Antibody Fv substitutions against a cyanobacterial HPt domain

The starting design is an antibody Fv that sits across a helical surface of an HPt domain-containing protein from Cyanophyceae. All structures and binding effects here are computed, not measured.

Target sequence: MSSNIPINLEYLNQISDGDEEFELELLNLFIEDAKQHLAVAEAAIKTQDFKTLEREAHHIKGSSGNVGAQTMQTVAYALEQQSLKQSLEEVPEKIESLKSYLQEIEVFVANR

Starting Fv: VH: QVQLQQSGTELKKPGASVKISCKATGYTLTFQAMEWIKQRPGHGLEWIGEIFLGLGFTNYNENFKGKATFTANTSSNTVYMQLSSLTSEDSAVYYCARSFFPHYFDYWGQGTLVTVSA VL: DIVMTQSQKFMSTSVGDRVSVTCKASQNLFNELAWYQEKPGQSPKTLIYSVTNRASGVPDRFTGSASGTDFTLTITNVQSEDLAEYFCQQATSLPYTFGGGTKLEIK

Predicted complex (target, then binder):
Amino acid sequence: MSSNIPINLEYLNQISDGDEEFELELLNLFIEDAKQHLAVAEAAIKTQDFKTLEREAHHIKGSSGNVGAQTMQTVAYALEQQSLKQSLEEVPEKIESLKSYLQEIEVFVANR
Amino acid sequence: QVQLQQSGTELKKPGASVKISCKATGYTLTFQAMEWIKQRPGHGLEWIGEIFLGLGFTNYNENFKGKATFTANTSSNTVYMQLSSLTSEDSAVYYCARSFFPHYFDYWGQGTLVTVSA
Amino acid sequence: DIVMTQSQKFMSTSVGDRVSVTCKASQNLFNELAWYQEKPGQSPKTLIYSVTNRASGVPDRFTGSASGTDFTLTITNVQSEDLAEYFCQQATSLPYTFGGGTKLEIK
């Protein structure tokens, strides 16, 4: 049975030195942080605030790497690049993908 | 414990190139960016760029595009920066550093001195 | 690019004193500012991240604060081991940029 969450659990286990309780703490911190930054990014679409969108995408890109969220990191990087080009092309879809991945992680943490 | 070990001092002539290594121990170079920083006396610190090894993404400071190139060898847990077409302006100490949450550099290599002289 | 300015390049102080190193950003950083310490002969070491958070192992005599785009690293009860150059760094947007540094000398 394959994992459905967008987290490299092997990487997360490595950086937590196998401490499962610490892994959950890192994931909870990431979830809370990412939710706040995603909300700001979503609002920035409505005003075409590319500077804010770039800043938020940059932040999520970094924080995703810290917990092994490779898929989210890839999407956040693409979002950052689109924001630098001042383009909304596929931006709403990218934000929805990030929200969906984050929801999957929330469910994973809750069912522990 | 996390450590970043850089290659040693380089003495080069103008027009040559140099390749600096940064070997990580204590974690696997996959998703966290490795940053490269230039420190020249009187010019402070200057960010060169970053590489995300697992996905191969790179971001270069515009001032270093064409000058610096990042590569990696994942089996040896090592990143490299090559500087091309060296001039005296490239004489500096070069650091690798690991990016961490949110985007500060939590571990730094010991630095690599590059001297370019005729 | 975001410009980071450390207007004082040198500061001199004595053991036990209180000193403040300042850094000004050309625009809002949204709390993504770090402070680094570079002691003679050593590589930089992280002191503060996100304006106010001390990195692991950093004594509580190091504190960070901000007022708008003006950022301050405060060192209380200065020790002889605090002889170093201090840099601010913004992490808000690429390219990452640093202040020019402030060298702290201990008499």
């Amino acid at each position: 049975m394959s994992s459905n969450i967008p987290i490299n659990l092997e990487y997360l286990n490595q950086i937590s030195d196998g401490d499962e309780e610490f892994e959950l703490e890192l994931l909870n911190l990431f979830i809370e942080d990412a939710k706040q930054h995603l909300a700001v990014a979503e609002a920035a679409i409505k005003t075409q605030d590319f500077k804010t969108l770039e800043r938020e995408a940059h932040h999520i890109k970094g924080s995703s790497g810290n917990v092994g969220a490779q898929t989210m990191q890839t999407v956040a990087y693409a979002l950052e690049q689109q924001s630098l080009k001042q383009s909304l092309e596929e931006v709403p879809e990218k934000i929805e993908s990030l929200k969906s991945y984050l929801q999957e992680i929330e469910v994973f943490v809750a069912n522990r | 414990q996390v450590q970043l070990q850089q290659s040693g001092t380089e003495l080069k002539k103008p027009g040559a190139s140099v390749k600096i290594s940064c070997k990580a121990t204590g974690y696997t170079l996959t998703f966290q960016a490795m940053e490269w920083i230039k420190q020249r006396p009187g010019h402070g610190l200057e960010w060169i760029g970053e590489i995300f090894l697992g996905l191969g993404f790179t971001n270069y400071n515009e001032n270093f595009k064409g000058k610096a190139t990042f590569t990696a060898n994942t089996s040896s847990n090592t990143v490299y920066m090559q500087l091309s077409s060296l001039t005296s302006e490239d004489s500096a100490v070069y650091y690798c550093a690991r990016s961490f949450f949110p985007h500060y550099f939590d571990y730094w290599g010991q630095g690599t001195l590059v001297t370019v002289s005729a | 690019d975001i410009v980071m300015t450390q207007s004082q390049k040198f500061m001199s102080t004595s053991v036990g004193d209180r000193v403040s190193v300042t850094c000004k950003a050309s625009q809002n950083l949204f709390n993504e500012l770090a402070w680094y310490q570079e002691k003679p002969g050593q590589s930089p070491k992280t002191l503060i991240y996100s304006v106010t958070n001390r990195a692991s192992g950093v004594p509580d005599r190091f504190t960070g604060s901000a007022s708008g785009t003006d950022f301050t690293l405060t060192i209380t009860n200065v020790q002889s081991e605090d002889l170093a150059e201090y840099f601010c760094q913004q992490a808000t947007s690429l390219p990452y940029t640093f202040g020019g540094g402030t060298k702290l000398e201990i008499k």

Numbering is sequential along each chain and follows no antibody scheme. On the heavy-chain side, CDR-H1 lies against target Y11, Q14 and G65, CDR-H2 covers target K61 and the stretch from Q70 to Y77, and CDR-H3 reaches target D33, H58, H59 and N66. The light-chain loops meet target R55, H58 and H59. Each variant is compared with the parent sequence, meaning the best design so far.

1. Heavy-chain F31H replaces a ring that rests against target N8, Y11, G65, G68 and Q70. Predicted binding is far worse than that of the parent sequence, so the substitution is dropped. No reliable pose emerges, but a smaller, more polar ring plausibly fills this site poorly.

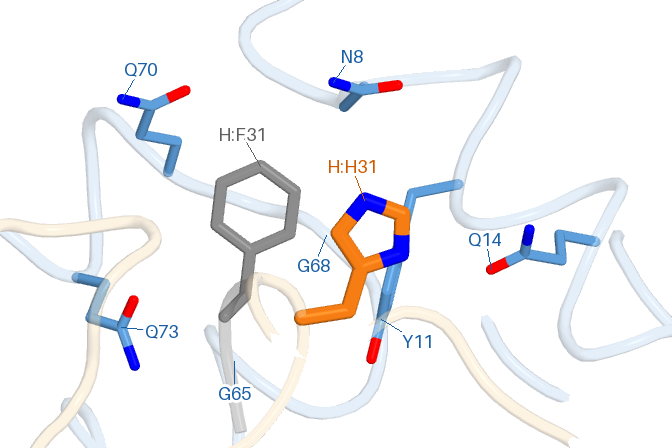
Heavy-chain F31H is laid onto the earlier pose, with the old side chain gray, the new one orange, and target residues including Y11, G65 and Q70 blue. In every panel, a dashed line is a polar contact in that particular model; the description keeps to bonds found in a majority of the models.

2. Heavy-chain F52Y adds a hydroxyl to a CDR-H2 ring touching target K61 and Q73. The computed result is a gain over the parent sequence, and it is kept. Tyrosine retains both contacts, while heavy-chain T28 loses its backbone hydrogen bond to target Q14. The hydroxyl may suit these polar neighbours, though no new contact explains the gain.

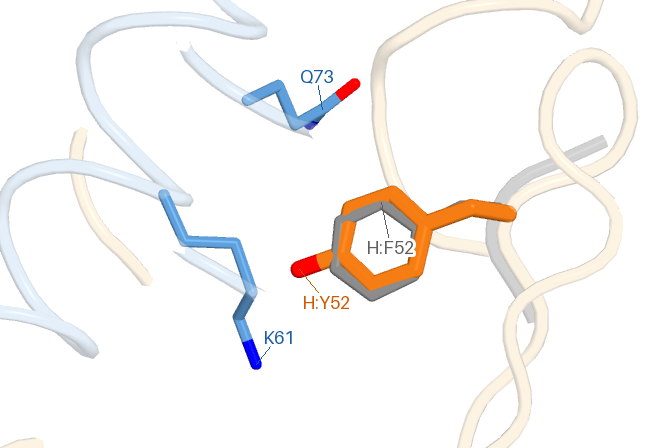
Heavy-chain F52Y is shown with target K61 and Q73.

3. Light-chain L94M alters a CDR-L3 residue lying against target H58. Modelled binding drops sharply, and leucine stays. There is no dependable pose to inspect; perhaps leucine's shape fits the histidine ring better than a longer, flexible chain does.

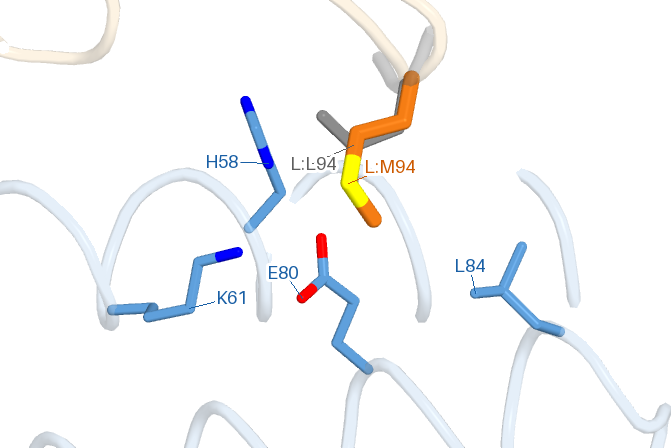
Light-chain L94M is laid onto the earlier pose near target H58, K61, E80 and L84.

4. Heavy-chain G54N + light-chain S93D changes a glycine with no lasting contact and a serine that grazes target E54 and H58. Honestly, the prediction looks like an improvement, and both are carried forward. The asparagine hydrogen-bonds to target Q73, and the aspartate forms a salt bridge with target K51. The pose shifts, adding CDR-H1 contacts with target Y11 and Q14 but breaking the salt bridge from heavy-chain E50 to target K61. Either new polar pairing could contribute.

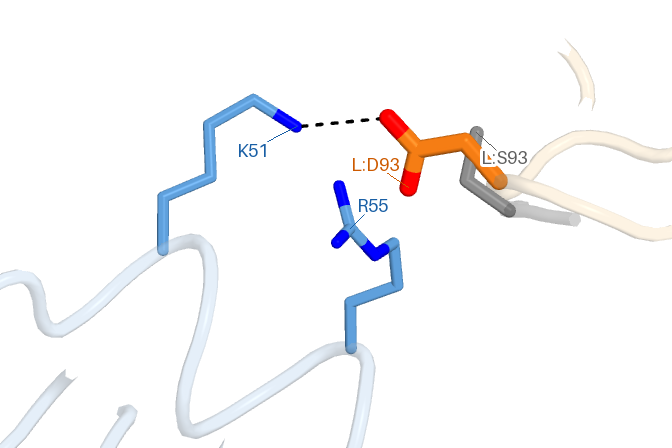
Light-chain S93D is shown with target K51 and R55, the old binder laid onto the new pose.

5. Heavy-chain N54G + F100L removes the amide bonded to target Q73 and a CDR-H3 ring that now touches target L26. Predicted binding is worse than that of the parent sequence, which stands. Neither replacement holds a steady contact, and CDR-H1 loses some of its hold on target Q14. Shorter reach at either position is a likely cause.

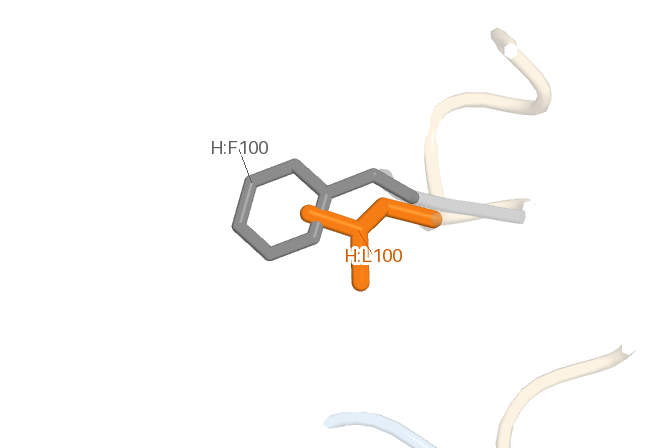
Heavy-chain F100L is shown with the old binder laid onto the new pose and no target residue close enough to draw.

6. Heavy-chain G26D puts a charge where glycine just brushes target Q14. The computed result is a loss, so glycine stays. Aspartate finds no partner, and the hydrogen bonds from heavy-chain T28 to target Q14 and from heavy-chain N54 to target Q73 disappear. CDR-H1 may need glycine's backbone freedom here.

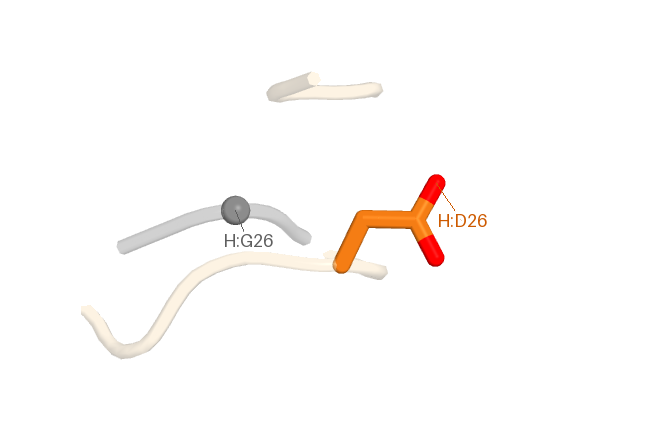
Heavy-chain G26D is shown with no target residue in drawing range.

7. Heavy-chain Y52E swaps the ring against target K61 for an acid. Modelled binding holds steady, and the parent sequence keeps tyrosine. Glutamate hydrogen-bonds to target Q73, while heavy-chain F57 picks up contact with target K61, which may offset the missing ring.

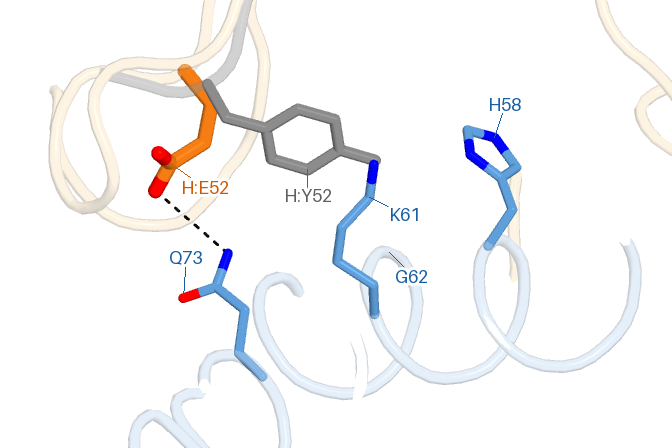
Heavy-chain Y52E is shown with target H58, K61, G62 and Q73.

8. Heavy-chain Q32F replaces a CDR-H1 glutamine that hydrogen-bonds to target Y11 and touches both Y11 and N66. In the prediction, this looks like a big step backward, and the variant is set aside. No trustworthy pose results. In this parent sequence, the lost bond or added bulk may be hard to accommodate.

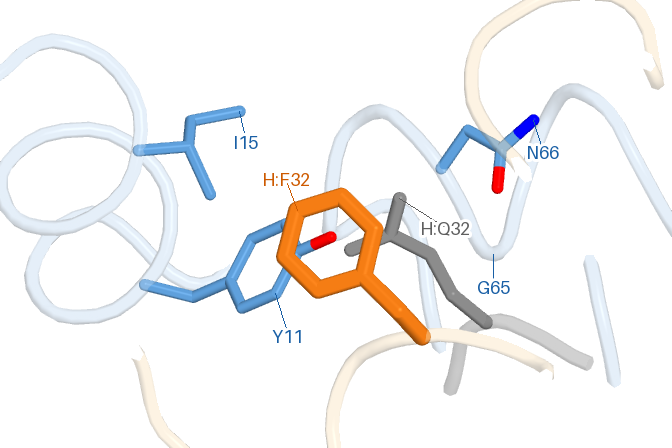
Heavy-chain Q32F is shown with target Y11, I15, G65 and N66.

9. Heavy-chain L55R + N59Y + F101L is combined with light-chain L94I. Heavy-chain L55 touches target K61, Q73 and Y77, and heavy-chain F101 nestles among target L29, F30, D33, S63 and N66. Target H58 is grazed by heavy-chain N59 and contacted by light-chain L94. Predicted binding is far worse, with no reliable pose, and nothing is kept. Losing the well-surrounded ring and placing arginine near a lysine are both suspects, but neither is isolated.

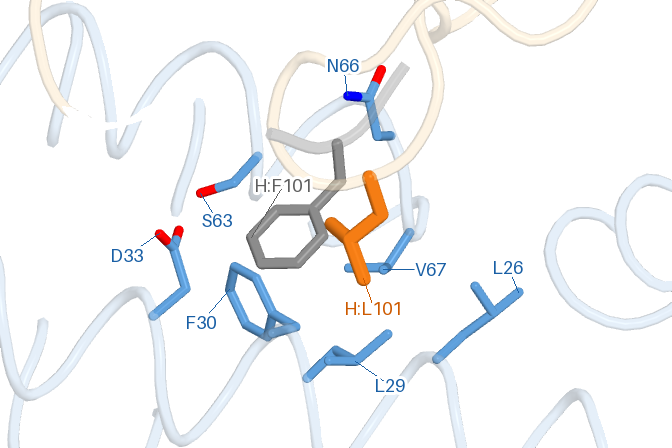
Heavy-chain F101L is shown with target residues including L29, F30, D33 and N66.

10. Light-chain T92F enlarges a CDR-L3 residue that only skims target R55. The computed result is a gain, and phenylalanine joins the parent sequence. Its ring lies against target R55, as light-chain D93 now does too. An aromatic face probably offers the long arginine side chain more surface than threonine can.

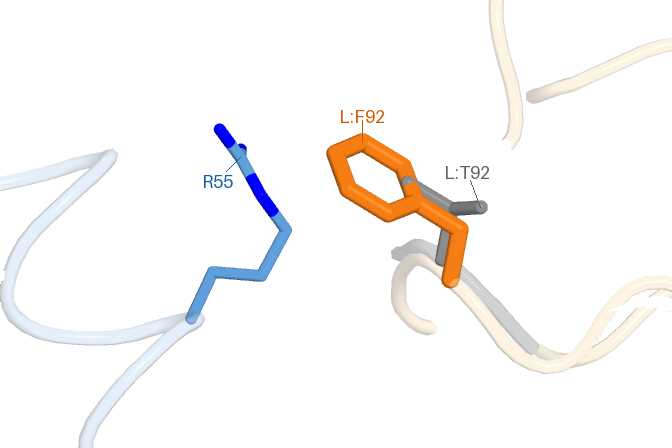
Light-chain T92F is shown with target R55.

11. Heavy-chain L29I + Q32F + F57S is combined with light-chain F30G. Heavy-chain Q32 engages target Y11 and N66, heavy-chain F57 touches target Y77, and the other two lack steady contacts. Modelled binding rises, and all four are kept. Heavy-chain F32 now fits against target Y11, I15 and N66, while heavy-chain S57 hydrogen-bonds to target K61 and still touches Y77. New backbone hydrogen bonds link heavy-chain T28 to target Y11 and heavy-chain S99 to target N66. Since Q32F alone fares badly in variant 8, its effect seems to depend on the surrounding sequence, though which change accommodates it is unknown.

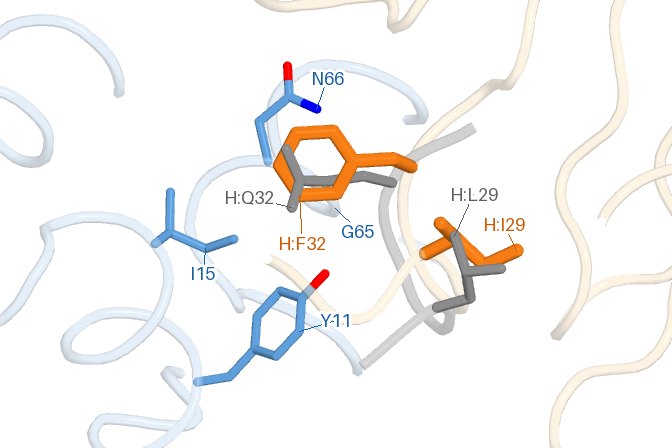
Heavy-chain Q32F + L29I is shown with target Y11, I15, G65 and N66.

12. Heavy-chain T28D + F31Y + S99F + H103F changes four contact residues. The threonine bonds to target Y11 and Q14, the phenylalanine lies against target Y11, G65 and Q70, the serine backbone bonds to target N66, and the histidine bonds to target H59. Honestly, the prediction looks like a step backward, and none is kept. Heavy-chain Y31 gains a hydrogen bond to target N8, but heavy-chain D28 disengages, and heavy-chain F99 and F103 touch the target without the old bonds. Lost hydrogen bonding plausibly outweighs the added surface.

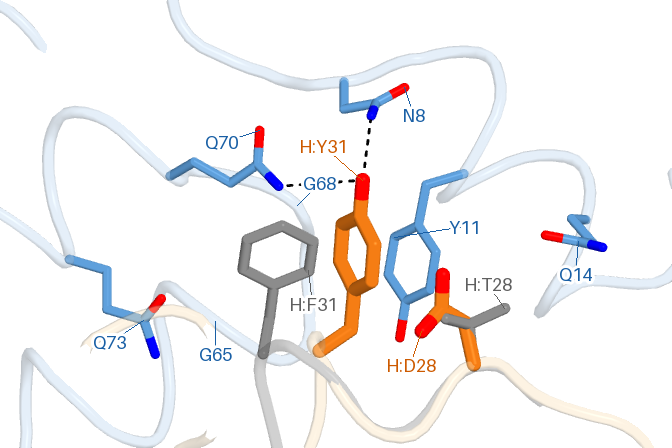
Heavy-chain F31Y + T28D is shown with target residues including N8, Y11, Q14 and Q70.

13. Heavy-chain S99Y enlarges the CDR-H3 serine that has a backbone hydrogen bond to target N66. Predicted binding is on par with that of the parent sequence, so serine stays. Tyrosine keeps the bond and touches target G62, suggesting there is room for a ring but little reward.

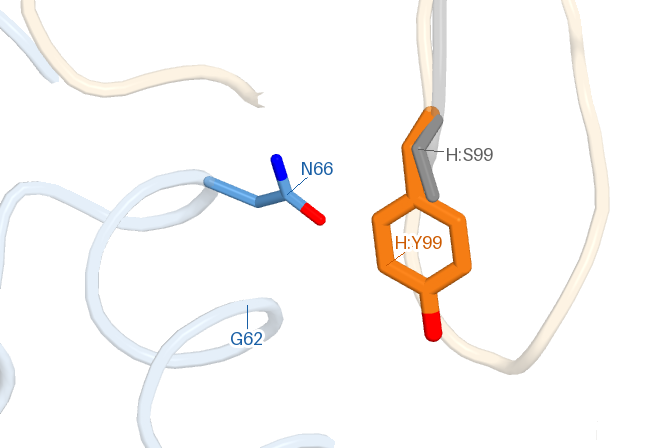
Heavy-chain S99Y is shown with target G62 and N66.

14. Heavy-chain G56D adds an acid at a CDR-H2 position with no steady contact. The computed result is parity, and glycine remains. Aspartate only grazes target Y77, probably too lightly to matter.

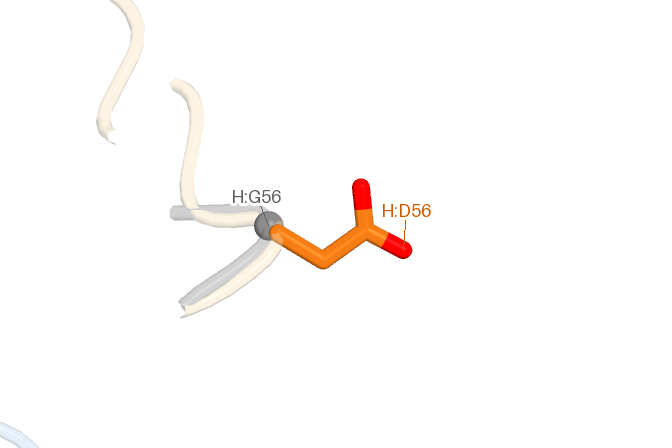
Heavy-chain G56D is shown with no target residue near enough to draw.

15. Heavy-chain T30N changes a CDR-H1 residue that no longer has a lasting target contact. Modelled binding holds steady, and threonine stays. Asparagine finds no partner either, which likely explains the indifference.

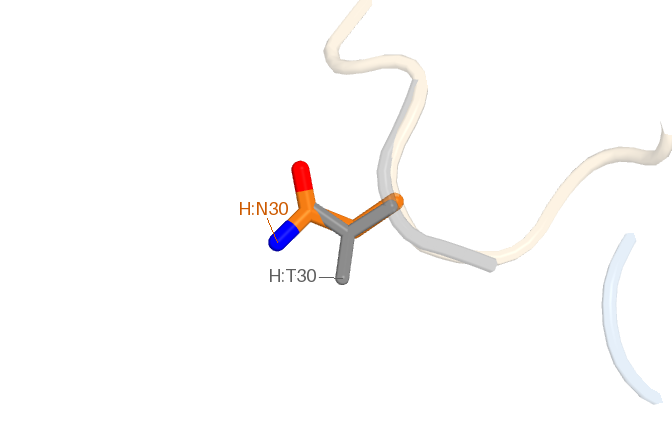
Heavy-chain T30N is shown with no target residue in drawing range.

16. Heavy-chain T28S removes a methyl group from the residue bonded to target Y11 and Q14. This looks like a step backward in the prediction, so threonine is retained. Serine loses those contacts despite keeping a hydroxyl, and heavy-chain F31 trades target G65 and Q73 for N66 and G68. Threonine's branching may hold the hydroxyl and backbone in bonding position.

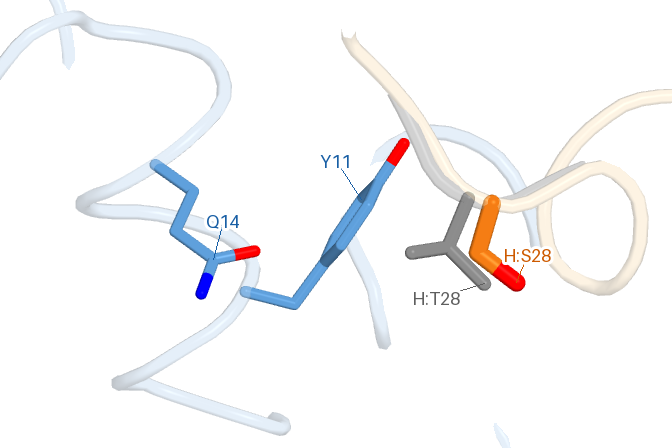
Heavy-chain T28S is shown with target Y11 and Q14.

17. Heavy-chain I29L + S57Y is combined with light-chain F92V + D93S. The isoleucine has no steady contact, the serine engages target K61 and Y77, and the light-chain pair holds target K51, R55 and H59. Predicted binding is worse than that of the parent sequence, which stands. Tyrosine touches target Y77 without bonding to K61, and the light-chain replacements merely brush target R55. The lost salt bridge, ring contact and hydrogen bonds could each contribute.

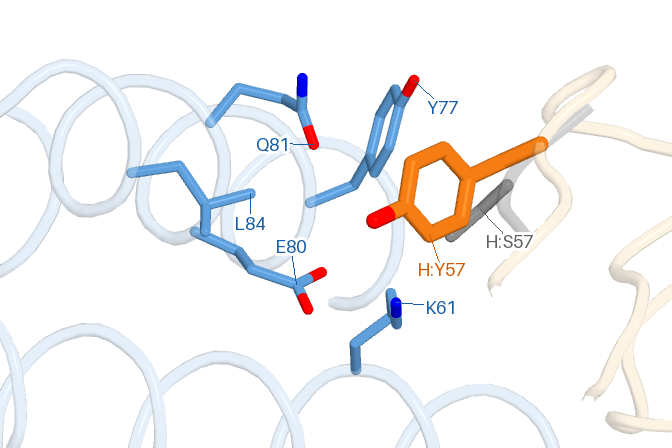
Heavy-chain S57Y is shown with target K61, Y77, E80, Q81 and L84.

The best design overall is variant 11, which has a confidently modelled interface and is predicted to bind far better than the start. It carries heavy-chain L29I + Q32F + F52Y + G54N + F57S and light-chain F30G + T92F + S93D.

Final Fv: VH: QVQLQQSGTELKKPGASVKISCKATGYTITFFAMEWIKQRPGHGLEWIGEIYLNLGSTNYNENFKGKATFTANTSSNTVYMQLSSLTSEDSAVYYCARSFFPHYFDYWGQGTLVTVSA VL: DIVMTQSQKFMSTSVGDRVSVTCKASQNLGNELAWYQEKPGQSPKTLIYSVTNRASGVPDRFTGSASGTDFTLTITNVQSEDLAEYFCQQAFDLPYTFGGGTKLEIK

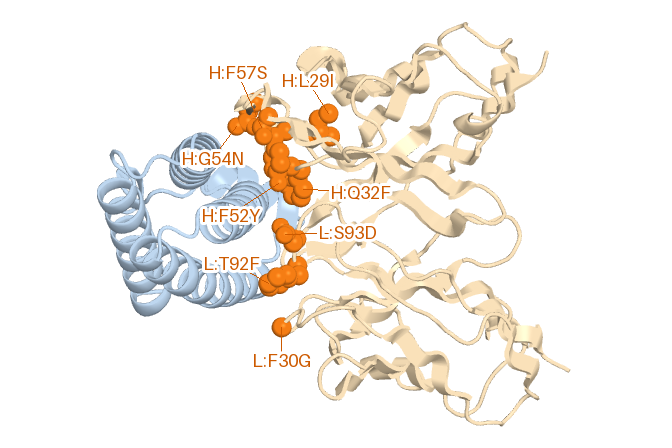
The final complex is shown with the target pale blue, the binder pale orange, and side chains that differ from the start as orange spheres.

For this target, the predictions favor aromatic contacts bordered by well-placed polar groups. Heavy-chain F31 and F32 cover the patch around target Y11, although phenylalanine at 32 is favored only alongside other changes. Heavy-chain F100 and F101 meet target L26 and N66, with the latter ring also reaching target L29, F30 and V67. Light-chain 92 prefers a ring against target R55, and light-chain 94 prefers leucine against target H58.

Around these, the favored design pairs heavy-chain T28 with target Q14, heavy-chain N54 with target Q73, heavy-chain S57 with target K61, heavy-chain H103 with target H59, and light-chain D93 with target K51. Of these, only the threonine is tested alone. Heavy-chain 52 favors tyrosine over phenylalanine and also tolerates glutamate.

The predictions argue against histidine at heavy-chain 31, methionine at light-chain 94, aspartate at heavy-chain 26 and even serine at heavy-chain 28. They also disfavor the combinations that shrink the CDR-H3 rings or trade hydrogen-bonding residues for bulk.